Q: What surface of the target does this binder cover?

A: The target is a bacterial DUF2190 domain-containing protein. The binder, a nanobody, covers a patch of strands and loops that mixes hydrophobic side chains with small polar and charged ones. All structures and binding changes here are computed, not measured.

Q: These are the sequences, each numbered sequentially rather than by an antibody scheme.

Target: MVTESGLKLRTKLESAKTLKATTGTSETLSAGGMTVVGDTLGVVVEDAGTSSDFVLVYEAEKIVVPKATGTGRNLAAGSSVYYDATAQKVTDVATGNAKCGKALEAAGENDDEVLVDLIVLS

Starting binder: EVQLQASGGGFVQPGGSLRLSCAASGYSIKFRPMGWFRQAPGKEREFVSAIAAAYDTTTYYADSVKGRFTISRDNSKNTVYLQMNSLRAEDTATYYCAPVRATEDGGWRAVYDYWGQGTQVTVSS

Backbone model:
Amino acid sequence: MVTESGLKLRTKLESAKTLKATTGTSETLSAGGMTVVGDTLGVVVEDAGTSSDFVLVYEAEKIVVPKATGTGRNLAAGSSVYYDATAQKVTDVATGNAKCGKALEAAGENDDEVLVDLIVLS
Amino acid sequence: EVQLQASGGGFVQPGGSLRLSCAASGYSIKFRPMGWFRQAPGKEREFVSAIAAAYDTTTYYADSVKGRFTISRDNSKNTVYLQMNSLRAEDTATYYCAPVRATEDGGWRAVYDYWGQGTQVTVSS
Repeated sequence: MVTESGLKLRTKLESAKTLKATTGTSETLSAGGMTVVGDTLGVVVEDAGTSSDFVLVYEAEKIVVPKATGTGRNLAAGSSVYYDATAQKVTDVATGNAKCGKALEAAGENDDEVLVDLIVLS
Repeated sequence: EVQLQASGGGFVQPGGSLRLSCAASGYSIKFRPMGWFRQAPGKEREFVSAIAAAYDTTTYYADSVKGRFTISRDNSKNTVYLQMNSLRAEDTATYYCAPVRATEDGGWRAVYDYWGQGTQVTVSS
């Protein structure tokens, strides 16, 4: 596993698809967290303070992302994962949520992270 | 935080139509399921309709409005719409929009408790 300031990527970063953006005047972001830039969902590479440039990974294989926890929040290996915009985490709950990838390993209801292939669907 | 402006209400006769708009500011709605709720005087606020987040065209409706109302979204305008046809007196209410989440019992709940002024729809002969 290759990690950098909270970002956990089991493949090379240069093979991931990225974009650059700037945080707002009251916005801070943590490495490994998920956010939306314009119309693009992704994972933040490094911590970013307010009004600061940052890099977003929006498509990558074998990336660890935050996962929703709680009763019934289980992901089986190979299952689709969905983005819960309120929690800013992936979830097993499909209803209403955008599909954003596949789980590469099982993650139980108390796991707050999951290894995924993060995929842009158009 | 979330700022949602509902508009497009008015007076209409039974059988008429109205189109409501909900413009969001301060965040993108693309990855957020969105919905409409309504509240008549003296009644509890009730679910009307929801539309799924990006890549999905799935829409959801309360039984009382199925076949008459159509929810849609235009992510490029950061706006959700409710087309209301075949309006009835019982549709008279203040209509509110909000981001939503599905509940485990198959229903929908607003994510934020900010119910701005909404937009008034009055259906009377």

Each mutant is built on the template, the best design so far. In the binder's CDR3, R101 forms a salt bridge with target D84, and both R101 and V111 rest on target T86. With R101I+V111I, would binding suffer?

A: Yes, predicted binding suffers badly, and no reliable pose emerges. Isoleucine cannot form the salt bridge and adds bulk at 111, but the two effects cannot be separated.

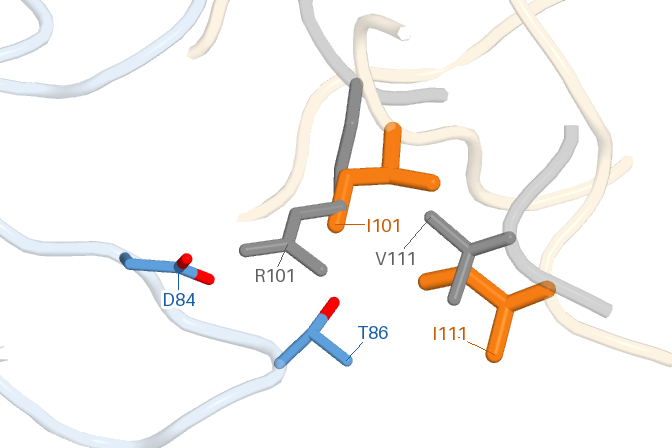
R101I+V111I near target D84 and T86, with old side chains gray, new ones orange and target residues blue. Dashes in these pictures mark polar contacts in a single prediction; the text goes by what most predictions agree on, which may be fewer bonds.

Q: In CDR1, K30 lies against target D39 and hydrogen-bonds to its backbone, while R32 grazes target A85. Would K30R+R32S be expected to raise or lower binding?

A: Neither; it likely stays about the same. R30 still lies against D39 without the hydrogen bond, S32 still grazes A85, and binder F31 gains contact with D39. These small shifts may balance out. The template stays.

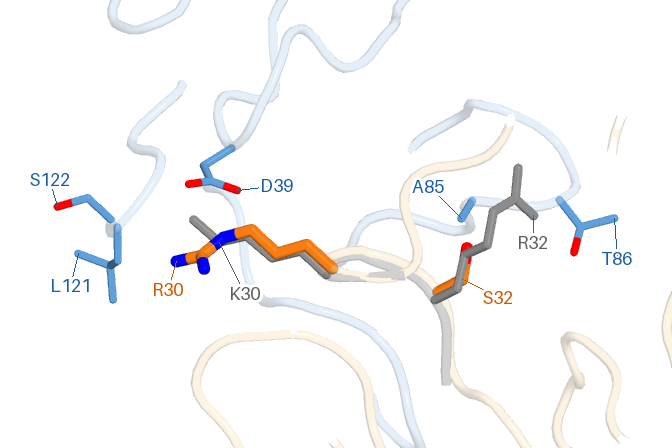
K30R+R32S with target D39, A85 and T86.

Q: CDR3's W108 sits on target T95. Say we put in W108F. Gain, loss, or no real change?

A: A predicted loss. F108 still sits on T95, so the contacts alone do not explain it. The broader tryptophan ring may cover that surface better.

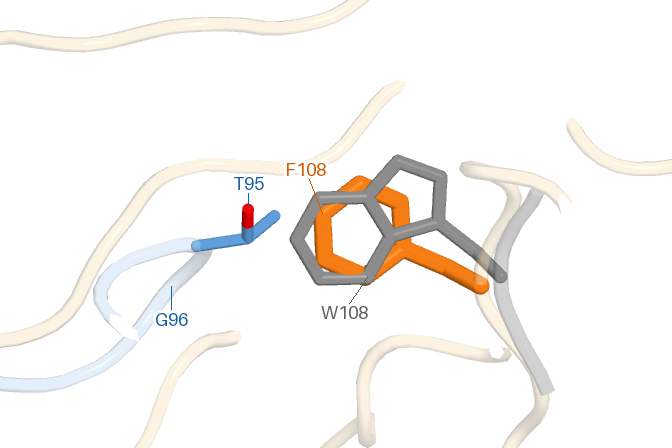
W108F beside target T95 and G96.

Q: A52, in CDR2, rests against target G96. Tell me plainly whether A52P helps or harms.

A: It harms predicted binding severely, leaving no trustworthy pose. Glycine has no side chain, so the binder can come very close here, and proline's ring may crowd that approach or distort the loop.

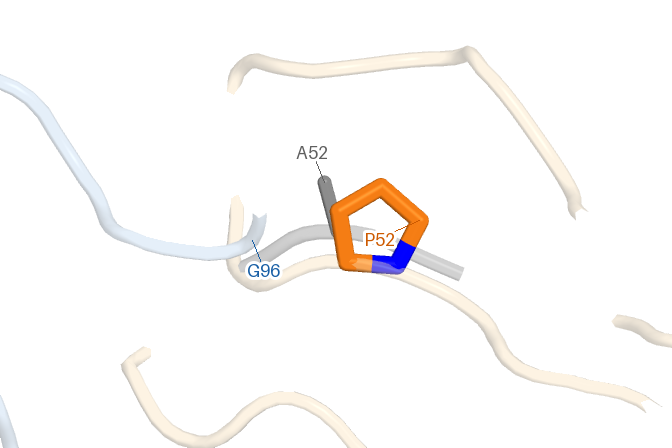
A52P next to target G96.

Q: Back to K30, with its packing and backbone hydrogen bond at target D39. For K30N, which way does binding move?

A: Downward, in the prediction. N30 hydrogen-bonds to D39 and the backbone of target G38, and F31 picks up D39. However, N30 does not pack against D39, and binder Y55 loses its contact with target A98 and its hydrogen bond to the L121 backbone. Extra polar bonds may not make up for a looser fit.

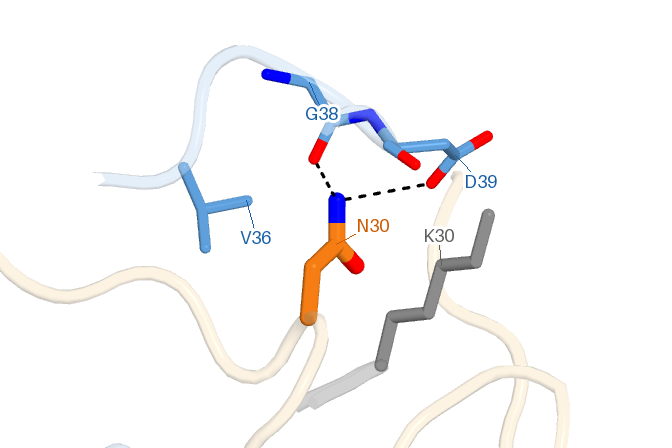
K30N with target V36, G38 and D39.

Q: True or false: K30T, replacing that same lysine on target D39, would cost some binding.

A: False; predicted binding improves, and this mutant becomes the template. T30 both hydrogen-bonds to D39 and packs against it, although Y55 again loses A98. Threonine's hydroxyl and methyl may supply the bond and the close fit together, with less flexibility than lysine. Arginine kept only the packing, and asparagine only hydrogen bonding.

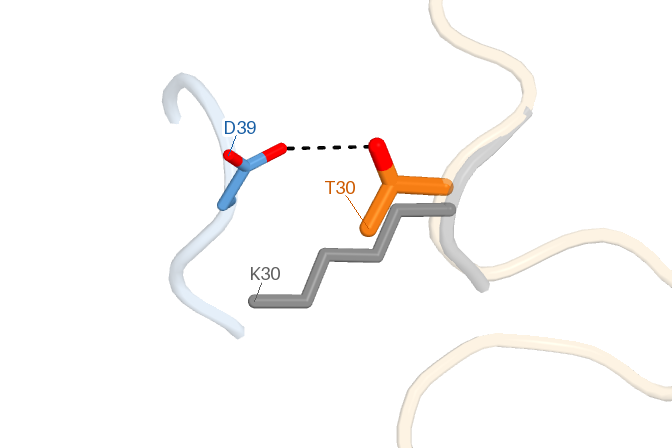
K30T beside target D39.

Q: The backbone of CDR2's A53 hydrogen-bonds to the backbone of target G96. If A53G were made, would binding suffer?

A: Yes, heavily, by the prediction, and the binder has no dependable placement. Glycine could in principle make the same bond, but removing the methyl may leave the loop too flexible to hold it.

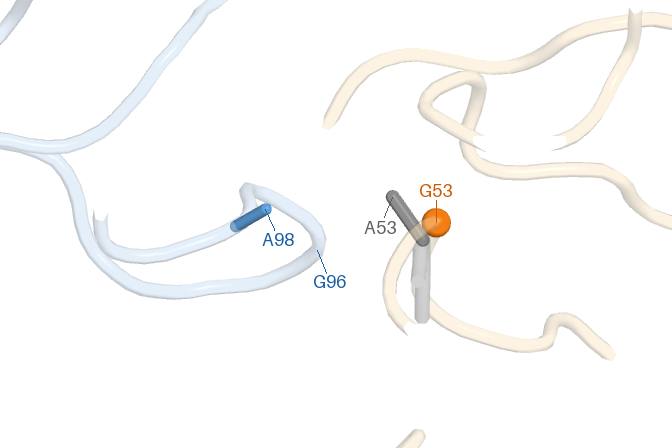
A53G near target G96 and A98.

Q: In this template, binder Y55 hydrogen-bonds to the target's D39 backbone and touches S122, while A52 rests on G96. Would A52T+Y55I raise or lower binding?

A: Lower it sharply, most likely; the modelled pose is unreliable. Threonine may be too bulky against G96, as proline may have been, and isoleucine lacks the aromatic ring's reach. Either could be responsible.

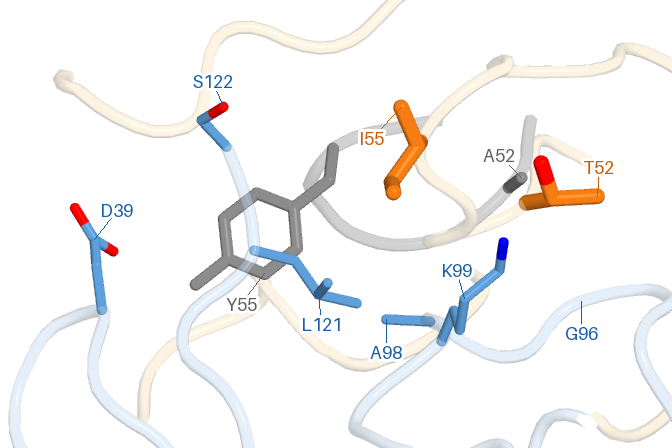
A52T+Y55I with target D39, G96, L121 and S122.

Q: CDR1's S28 only brushes target G38, and A53 makes its backbone bond with G96. Say we introduce S28L+A53I. Gain, loss, or no real change?

A: A large predicted loss, without a credible pose. Branched isoleucine could push CDR2 away from the target's loop, though a contribution from L28 cannot be excluded.

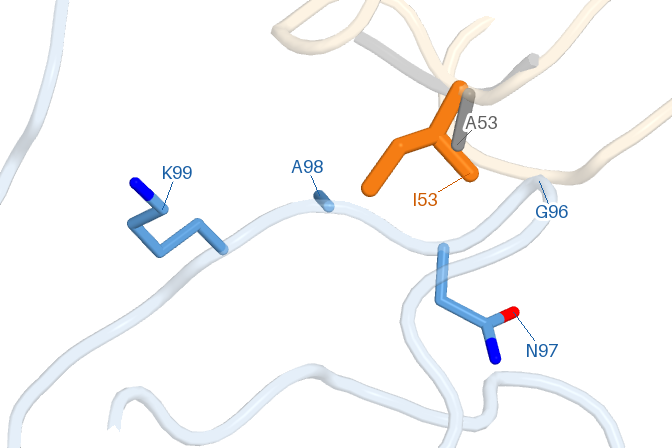
A53I overlaid on the template's pose, near target G96, N97 and A98.

Q: W108 covers target T95, and V111 now just grazes target T86. Does W108H+V111I help or harm?

A: It harms predicted binding greatly, and the binder cannot be placed with confidence. A smaller, more polar ring may cover T95 poorly, in line with the phenylalanine result. But V111I was also in an earlier mutant that fell sharply, so the blame is unresolved.

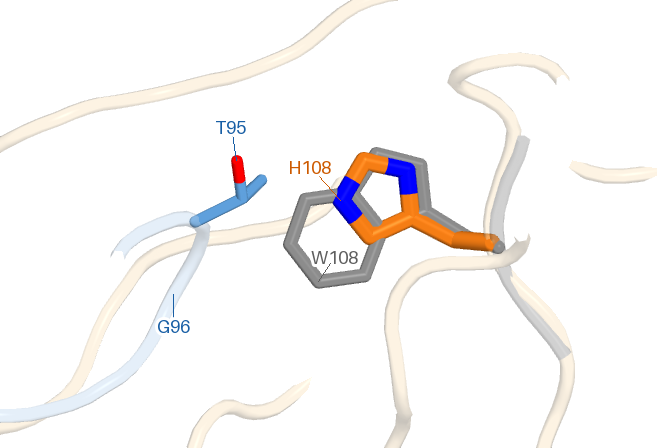
W108H overlaid on the template's pose, beside target T95 and G96.

Q: A53 and W108 meet neighboring target residues, G96 and T95. For A53R+W108N, what is the direction of any change?

A: Steeply downward, as computed, with no convincing pose. Arginine puts a long charged chain where a methyl sat, and asparagine removes the broad ring. Both plausibly disturb the fit on this loop.

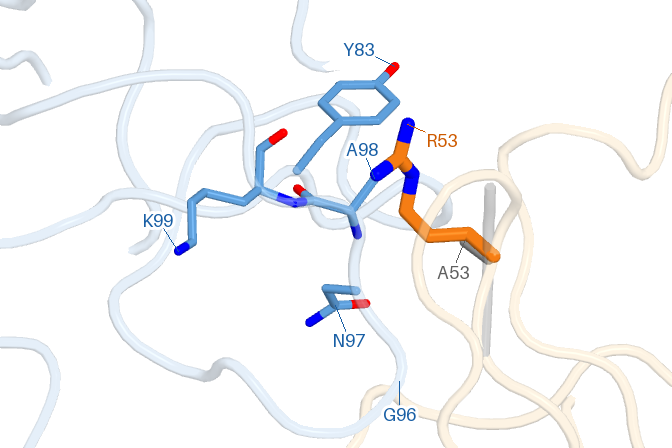
A53R overlaid on the template's pose, near target Y83, G96, N97 and A98.

Q: T30 bonds to and packs against target D39, while F31 nestles among target V36, D39, T40, L41, Y83 and A98. True or false: T30S+F31I would cost binding.

A: True, much of the predicted binding is lost, and the pose becomes uncertain. Isoleucine probably cannot fill that largely hydrophobic patch as a flat ring does, and serine lacks threonine's methyl. Neither mutation is tested alone.

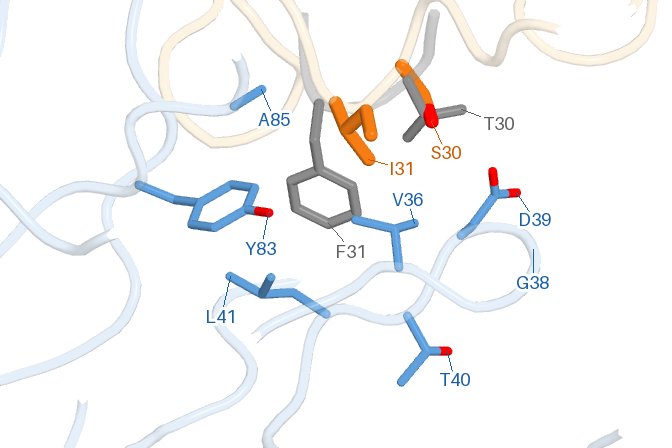
T30S+F31I overlaid on the template's pose, with target V36, D39, T40, L41 and Y83.

Q: Y55 has its hydrogen bond to the target's D39 backbone and its contact with S122. R101 has its salt bridge to D84 and rests on T86. With Y55F+R101Q, would binding suffer?

A: No, predicted binding actually improves, and both mutations join K30T in the template. F55 gives up the hydrogen bond but lies against target V120 as well as S122, while Q101 only brushes D84 and T86. A plain ring may suit the greasy valine, and an exposed salt bridge may be worth little because water competes for both charges. Neither mutation can take sole credit, but losing that bridge seems unlikely to explain the fall of R101I+V111I by itself.

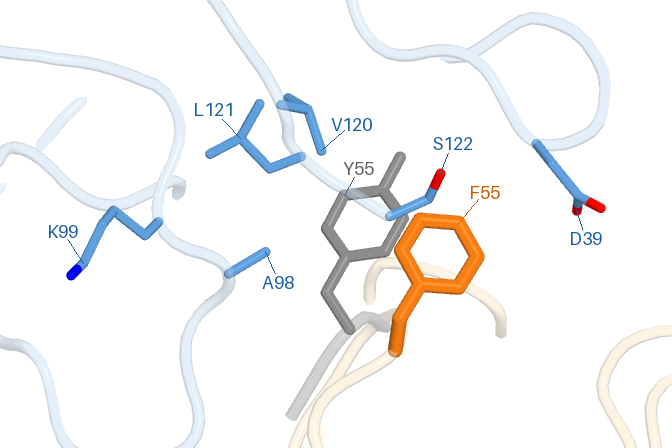
Y55F with target D39, V120, L121 and S122.

Q: CDR1's P33 rests on target G96, and T30 still holds D39. Would T30S+P33L be expected to raise or lower binding?

A: Lower it a great deal, most likely, with no reliable pose. Leucine is larger than proline and frees the backbone, which may spoil the close approach to G96. T30S appears in both this and the F31I mutant, so it could also contribute.

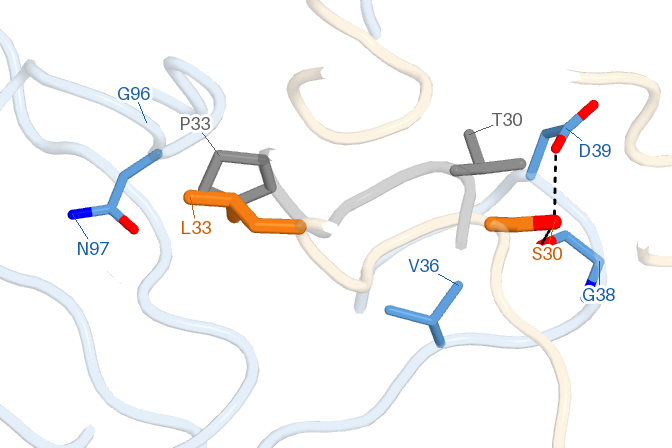
T30S+P33L with target G38, D39, G96 and N97.

Q: A53 keeps its backbone bond to target G96, and F55 lies on V120 and S122. Say we make A53T+F55E. Gain, loss, or no real change?

A: Loss, and a large one in the prediction; no placement is trustworthy. Glutamate puts a charge where a ring met valine, and threonine adds branching at a seemingly tight spot. Their shares are unknown.

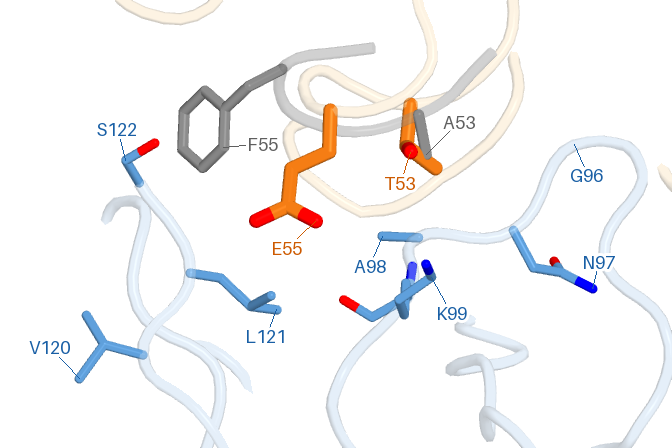
A53T+F55E with target G96, N97, V120 and S122.

Q: Tell me plainly whether A53H, at that same backbone bond with target G96, helps or harms.

A: It harms predicted binding badly. H53 packs against target N97 and A98 and hydrogen-bonds to their backbones, but the G96 bond is gone, and F31 loses a contact with target V120 that it makes in the template. The larger ring seems to shift the binder at a cost the new contacts do not repay. Together with A53G, this suggests alanine is large enough to steady the loop and small enough to fit.

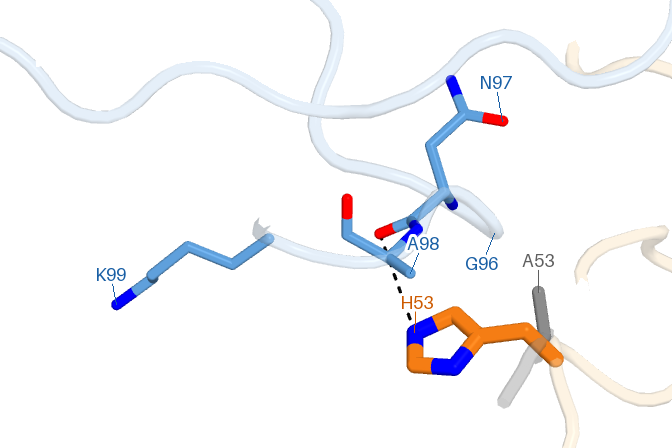
A53H beside target G96, N97 and A98.

Q: Which design is best overall?

A: The one carrying K30T+Y55F+R101Q. It is predicted to bind better than the start, and its interface is modelled with confidence.

Final binder: EVQLQASGGGFVQPGGSLRLSCAASGYSITFRPMGWFRQAPGKEREFVSAIAAAFDTTTYYADSVKGRFTISRDNSKNTVYLQMNSLRAEDTATYYCAPVQATEDGGWRAVYDYWGQGTQVTVSS

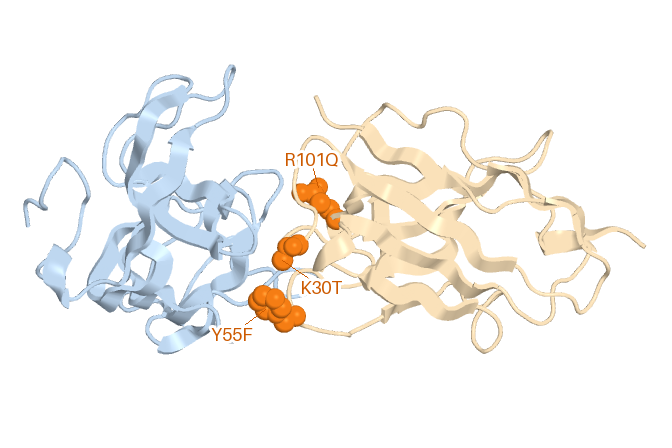
The whole final complex, with the target pale blue, the binder pale orange and side chains that differ from the start as orange spheres.

Q: What does this target want from a binder?

A: The predictions favor small residues against target G96: P33, A52 and A53, with A53 making a backbone hydrogen bond. Around them, they favor aromatic rings, with F31 in the patch formed by target V36, L41, Y83, A98 and V120, F55 on V120 and S122, and W108 on T95. At position 30, they favor threonine, which both bonds to and packs against target D39.

Binder Y60 and A102 also touch T95, and E104 forms a salt bridge with target R73, though none of these is varied. V111 rests on T86. The salt bridge to D84 appears dispensable, at least with Q101 and F55 together.

The predictions argue against proline at 52, either shrinking or enlarging A53, a smaller ring at 108, and asparagine at 30. Replacing P33 or V111, or removing the rings at 31 and 55, also looks risky, but that evidence comes only from paired mutations.